The target is a ubiquitin-like protease family profile domain-containing protein from Macrosiphum euphorbiae.

Target sequence: MSSSLNEYIVQWKNIKKMDLKTIYLSSAWLNDEVINHYLGMIVDRDPTNIHTFDTLFYSKLLAHGYQSVSRGSRKKDIFACKKMFSPIHLGNHWCLICVNFIEKTIKYYDSLGNKNTDCLNIIFDYLKQEYKNKKNETFDSSGWQIINSEDCPKQKNGYDCGVFTCVNAEYLSRDAKLDFVQDDMPKLRIRICYEILNNRLCF

Starting binder: MKEKAKELLEKMDEAVENGDKESFEKYARELLDLVLDNDFPIEFLKYLLEAYIFLIFNPPRPYDEEAKKIAREYKEKMEKLL

A model of the two together, with the target as the first chain:
Amino acid sequence: MSSSLNEYIVQWKNIKKMDLKTIYLSSAWLNDEVINHYLGMIVDRDPTNIHTFDTLFYSKLLAHGYQSVSRGSRKKDIFACKKMFSPIHLGNHWCLICVNFIEKTIKYYDSLGNKNTDCLNIIFDYLKQEYKNKKNETFDSSGWQIINSEDCPKQKNGYDCGVFTCVNAEYLSRDAKLDFVQDDMPKLRIRICYEILNNRLCF
Amino acid sequence: MKEKAKELLEKMDEAVENGDKESFEKYARELLDLVLDNDFPIEFLKYLLEAYIFLIFNPPRPYDEEAKKIAREYKEKMEKLL
């Protein structure tokens, strides 16, 4: 039995039975703890290729700049991974950034359909600074594209944005087509509840 | 609450026997609500969610003999915890 299962069991103990009901309930907002936990499970499924920031990363970067989020030498080299995800909290809404190092894209996924080029630029500037800090070289930005995803799945209510954020990250991390819709959210909430309870993604 | 859970488990099994995915989902959701609002063993919740994933999220279509066997196995596992 791998040590990662035991680690997830310990982390799972911070997810109370009532928190599972909140994930299941169609009208409930997913909280930071659930999102961070689920994204951590996505990383643990494919840790060589997938990395994520936590739910506080973007707000710290936005409010206090690169130095507030710069990593020590013990952090993983994000430039060695295939994809990096950042959940983006906009006060009353969850969105997702996906950095694809293979395709050289930074994409913004907003299930409400909004664009946020400022967020894209802030993340791109972070990558340039992090590369310089970790590699002592200028980040080669040639061929990179910043993209507002216009055809990602769209929510039709005010409370499923956290679910869309988690499911987008899960699908993108395994190169699956984003072919789910709002009507899938009740079933996907139950899948997420199961995955967290068993500390194992279905796919 | 145990008698209601047993009733819902019977209705879920009957729904699978009848090939009725919609009824199975309805009763499974009612049981999930009951479990989450009360002091059920964590293993009961795990079995319920596993059955839901197999029979609703990745269902054999139609509900064949394998699906019926799996539904009965989960029902028996959950009943032992009541």

All structures and binding effects here are computed rather than measured, so they may not hold in the lab.

## Candidate 1: R29->F

What happens when R29->F puts an aromatic ring on the binder's second helix?

Result: Predicted binding is reduced, and the starting design remains the current lead. R29 makes a backbone hydrogen bond with target Y24, while F29 instead rests against target Y24 and I190. New contacts appear elsewhere, but binder L32, K46 and I53 lose their packing against target I190, L197 and R191, respectively. The ring may cost more in overall fit than it adds locally.

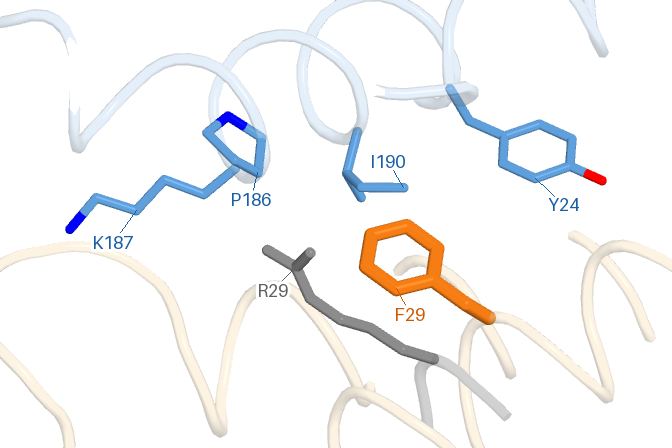
R29->F beside target Y24, P186, K187 and I190, with the old side chain in gray, the new one in orange and target residues in blue. These views use one predicted model apiece and draw its polar contacts as dashes; the text counts only contacts that most of the models share.

## Candidate 2: L49->F

How does the binder's third helix respond to L49->F?

Result: The calculation strongly disfavors it, so leucine stays. L49 sits against target C193 and Y194, but with F49 the binder cannot be placed reliably on the target. There are no new contacts to interpret, though a rigid ring may simply be too bulky here.

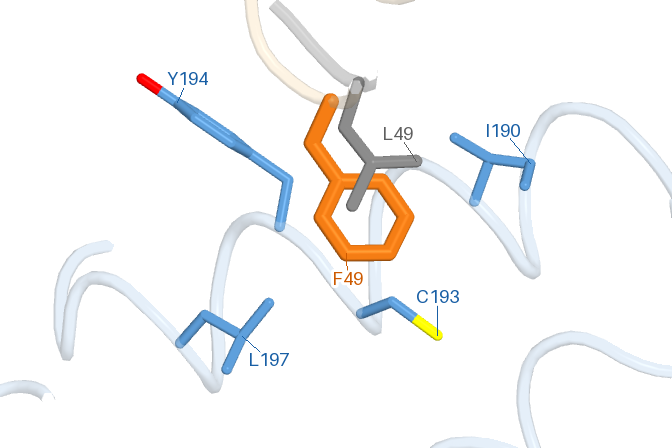
L49->F with target I190, C193, Y194 and L197.

## Candidate 3: F40->D

Does F40->D, which puts a negative charge in a binder loop, make a difference?

Result: Predicted binding is essentially unchanged, and the substitution is not kept. Neither side chain holds a consistent contact with the target, which probably explains why such different chemistry is tolerated.

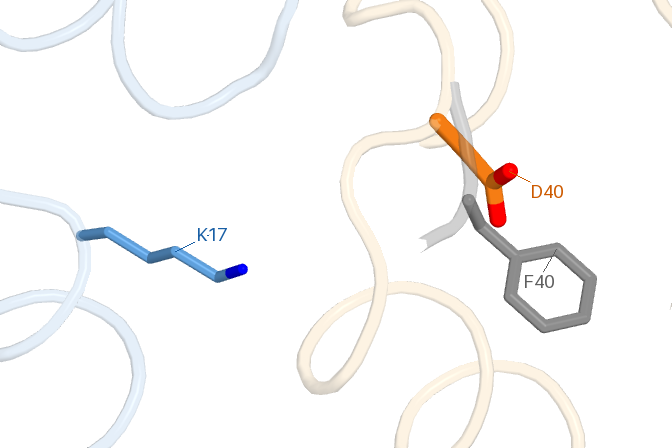
F40->D with target K17.

## Candidate 4: E25->F

What does E25->F do at the edge of the interface, on the binder's second helix?

Result: This candidate underperforms in silico and is set aside. E25 only grazes target K187, and F25 finds no lasting partner. Binder D39 gains hydrogen bonds to target S4 and N6, but binder R29 loses its backbone hydrogen bond with target Y24, and packing on target I190 and R191 thins. Glutamate may offer an attraction to K187 that a neutral ring cannot.

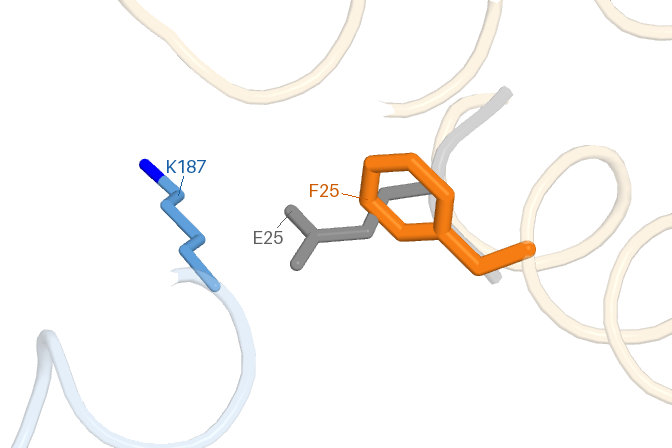
E25->F with target K187.

## Candidate 5: K46->A

What if K46->A trims a long side chain on the binder's third helix to a methyl group?

Result: Predicted binding stays about level, so the current lead stands. K46 leans on target L197, whereas A46 touches target Y8, and other binder residues pick up contacts near the target's N-terminus. Either the lysine contributes little or these contacts offset its loss.

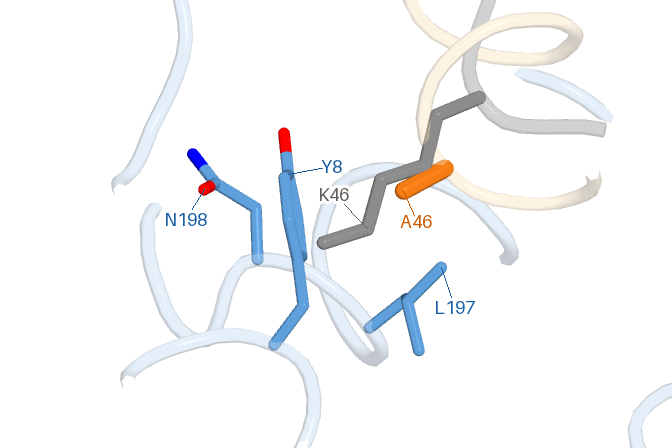
K46->A with target Y8, L197 and N198.

## Candidate 6: E25->K

How does the charge reversal E25->K play out on the binder's second helix?

Result: It is predicted to impair binding severely and is dropped. E25 lies just within reach of target K187, while the K25 binder has no dependable bound arrangement. Repulsion between the lysines is a plausible cause and fits the order at this position: negative ranks above neutral, and neutral above positive.

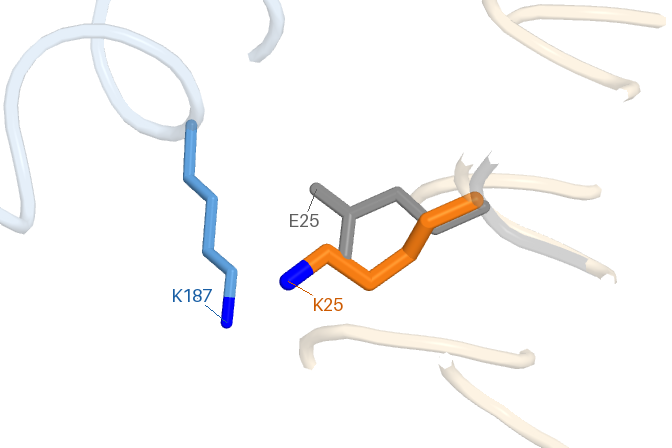
E25->K overlaid on the current lead's pose, with target K187.

## Candidate 7: I42->V

Does removing a carbon with I42->V matter near the start of the binder's third helix?

Result: The calculation has no real preference, and isoleucine stays. I42 contacts target L197. V42 instead meets target S3, L5 and Y8, with a hydrogen bond between its backbone and that of S3. The exchange appears roughly even.

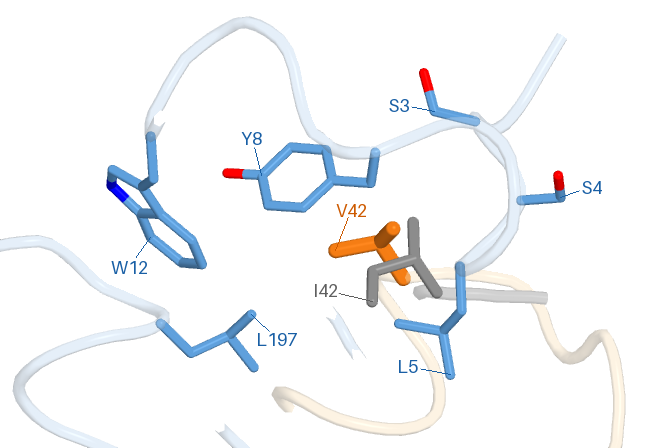
I42->V with target S3, S4, L5, Y8, W12 and L197.

## Candidate 8: L45->Y

What comes of L45->Y, which places a larger, more polar side chain on the binder's third helix?

Result: Predicted binding is reduced, and the current lead keeps its leucine. L45 touches target L197, and Y45 extends that reach to target L5 and C193. However, binder L32 loses contact with target I190, suggesting that making room for tyrosine disturbs the neighboring helix.

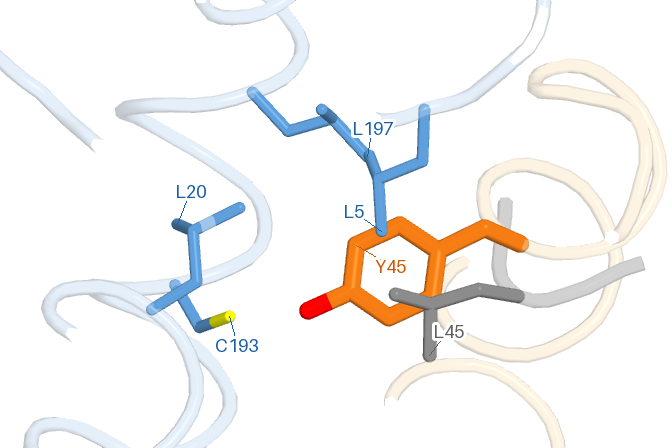
L45->Y with target L5, L20, C193 and L197.

## Candidate 9: I53->V

Farther along the same binder helix, what is the effect of I53->V?

Result: It outperforms the starting design in silico and becomes the current lead. Valine keeps isoleucine's contacts with target R191 and Y194, and binder E25 now settles against target K187. The smaller side chain may let the helices seat more closely, although its own contacts do not explain the gain.

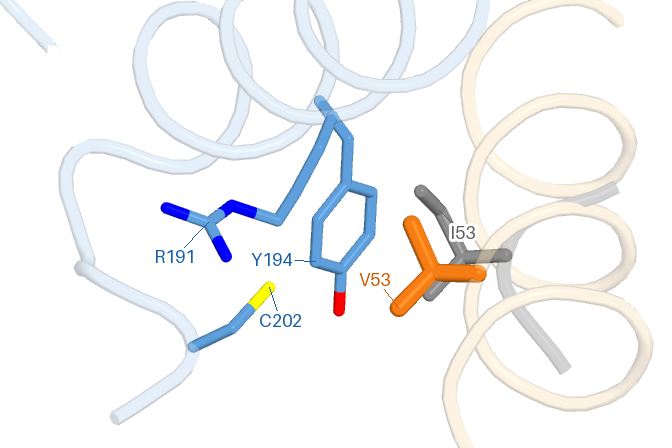
I53->V with target R191, Y194 and C202.

## Candidate 10: I42->M

How does the binder fare when I42->M swaps a branched side chain for a longer, flexible one?

Result: Predicted binding is improved, and M42 joins V53 in the current lead. In the V53 design, I42 lies against target L5, Y8 and L197, while methionine reaches target K17. Its flexibility may suit the hydrocarbon stem of that lysine. Other contacts disappear, including binder E25 with target K187, so this is at best a partial explanation.

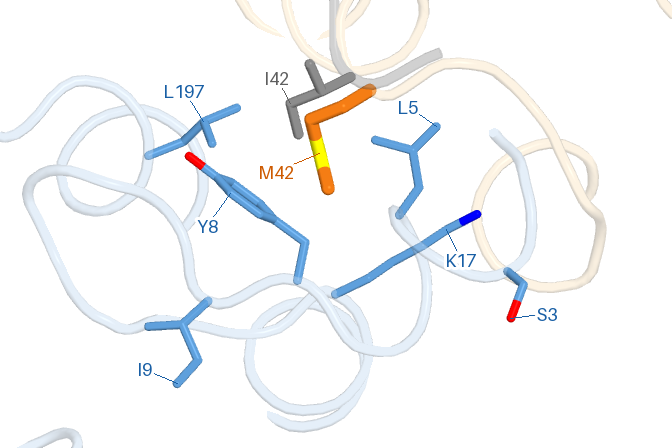
I42->M with target S3, L5, Y8, I9, K17 and L197.

## Candidate 11: L36->D

What follows when L36->D places an acid near the end of the binder's second helix?

Result: The substitution is disfavored by the calculation and left behind. Like leucine, D36 touches target K21 and Y24, and it adds a salt bridge to K21. But binder D33 loses its hydrogen bond and packing with Y24. The new charge pair probably cannot repay that loss plus the cost of stripping water from aspartate.

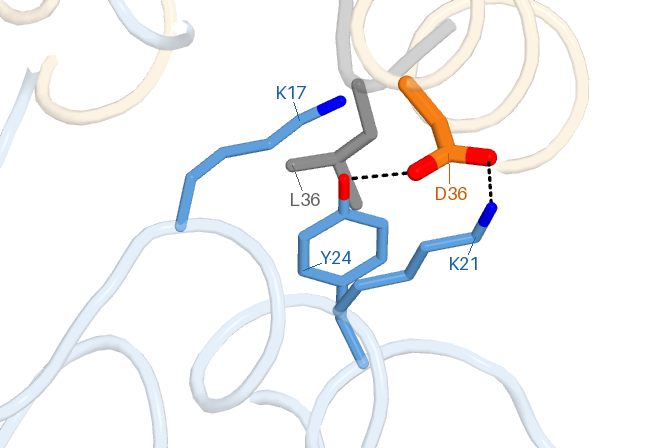
L36->D with target K17, K21 and Y24.

## Candidate 12: K46->N

What does a neutral amide do on the binder's third helix, in K46->N?

Result: It is predicted to improve binding and is carried forward with M42 and V53. N46 preserves lysine's contact with target L197 and adds a hydrogen bond to target N198. Binder E25, Y52 and I56 also gain contact with target K187. Since alanine made little difference in an earlier lead, the benefit more likely comes from the amide than from removing the charge.

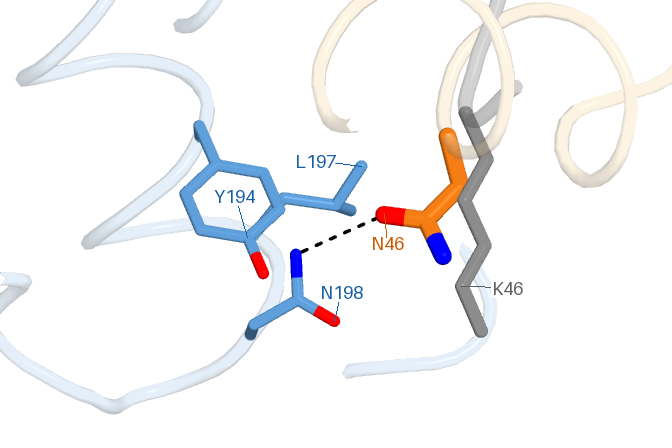
K46->N with target Y194, L197 and N198.

## Candidate 13: D37->R

How does D37->R, a switch from negative to positive, affect the end of the binder's second helix?

Result: This candidate underperforms the current lead in silico, so D37 stays. Aspartate forms a salt bridge with target K21, whereas arginine has no stable target contact. Binder E25 and Y52 also lose touch with target K187. Giving up a complementary charge is the likeliest cause.

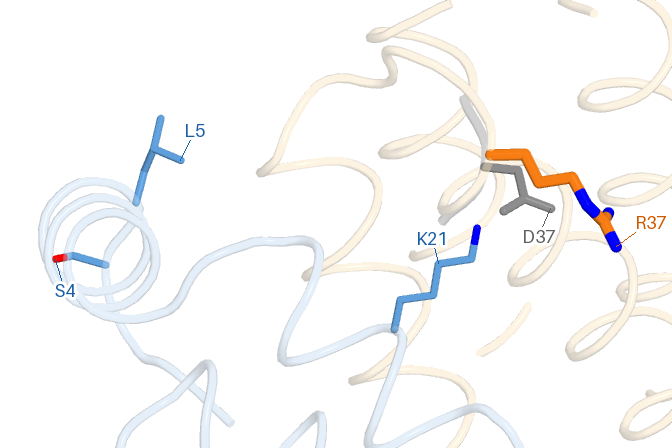
D37->R with target S4, L5 and K21.

## Candidate 14: L36->E

What about L36->E, which gives the binder an acid one carbon longer than aspartate?

Result: Predicted binding is reduced, and the substitution is discarded. Leucine spans target K21 and Y24, but glutamate keeps only K21. Binder D33 again loses its hold on Y24, and binder R29 rearranges its hydrogen bonding. Together, the two acids suggest that this patch prefers a nonpolar partner despite its lysines.

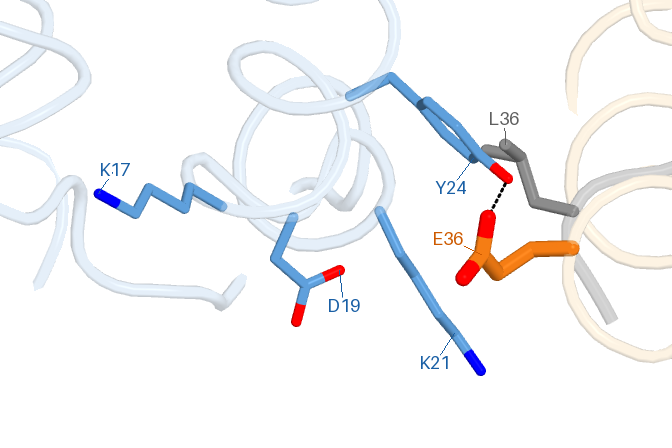
L36->E with target K17, D19, K21 and Y24.

## Candidate 15: L36->F

How does the same binder position take an aromatic ring, with L36->F?

Result: The calculation favors it, and F36 enters the current lead. Phenylalanine retains leucine's contacts with target K21 and Y24, extends to K17 and L20, and makes a backbone hydrogen bond with K21. Binder M42 gains target K16, while binder I56 loses target K187. The ring probably covers more of the nonpolar surface formed by the target's leucine, tyrosine and lysine stems.

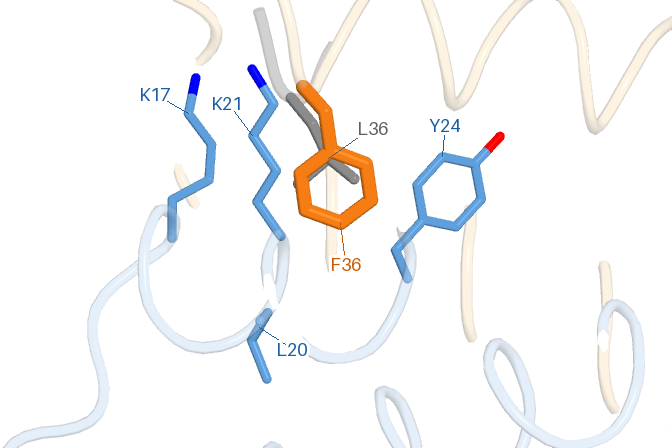
L36->F with target K17, L20, K21 and Y24.

## What this target wants

The best design combines L36->F, I42->M, K46->N and I53->V. It far outperforms the starting binder in silico, and its interface is predicted with confidence.

Final binder: MKEKAKELLEKMDEAVENGDKESFEKYARELLDLVFDNDFPMEFLNYLLEAYVFLIFNPPRPYDEEAKKIAREYKEKMEKLL

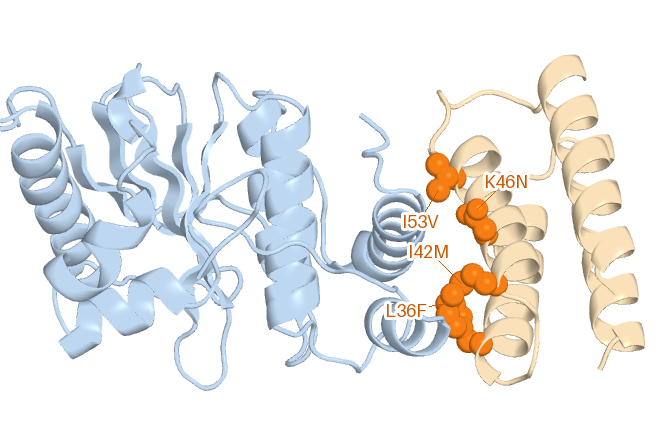
The final complex, with the target in pale blue, the binder in pale orange and side chains that differ from the start as orange spheres.

The predictions favor a binder that covers two target stretches, K16 to Y24 and K187 to C202, with well-sized nonpolar side chains. On the first, they prefer aromatic F36 and flexible M42, which also reaches target L197 in the final model. On the second, they prefer leucine at binder position 49 and a compact valine at 53, both against target Y194. Binder L32 bridges target Y24 and I190, and binder F57 covers target K187, L188 and R191, though neither was varied.

Around this core, the calculations favor matched polar groups: acids at binder positions 25 and 37 facing target K187 and K21, and an amide at 46 facing target N198. The hydrogen bond from binder D33 to target Y24 also looks worth preserving.

The predictions argue against aromatic rings at binder positions 25, 29, 45 and especially 49, positive charges at 37 and especially 25, and acids at 36, even when one can form a salt bridge.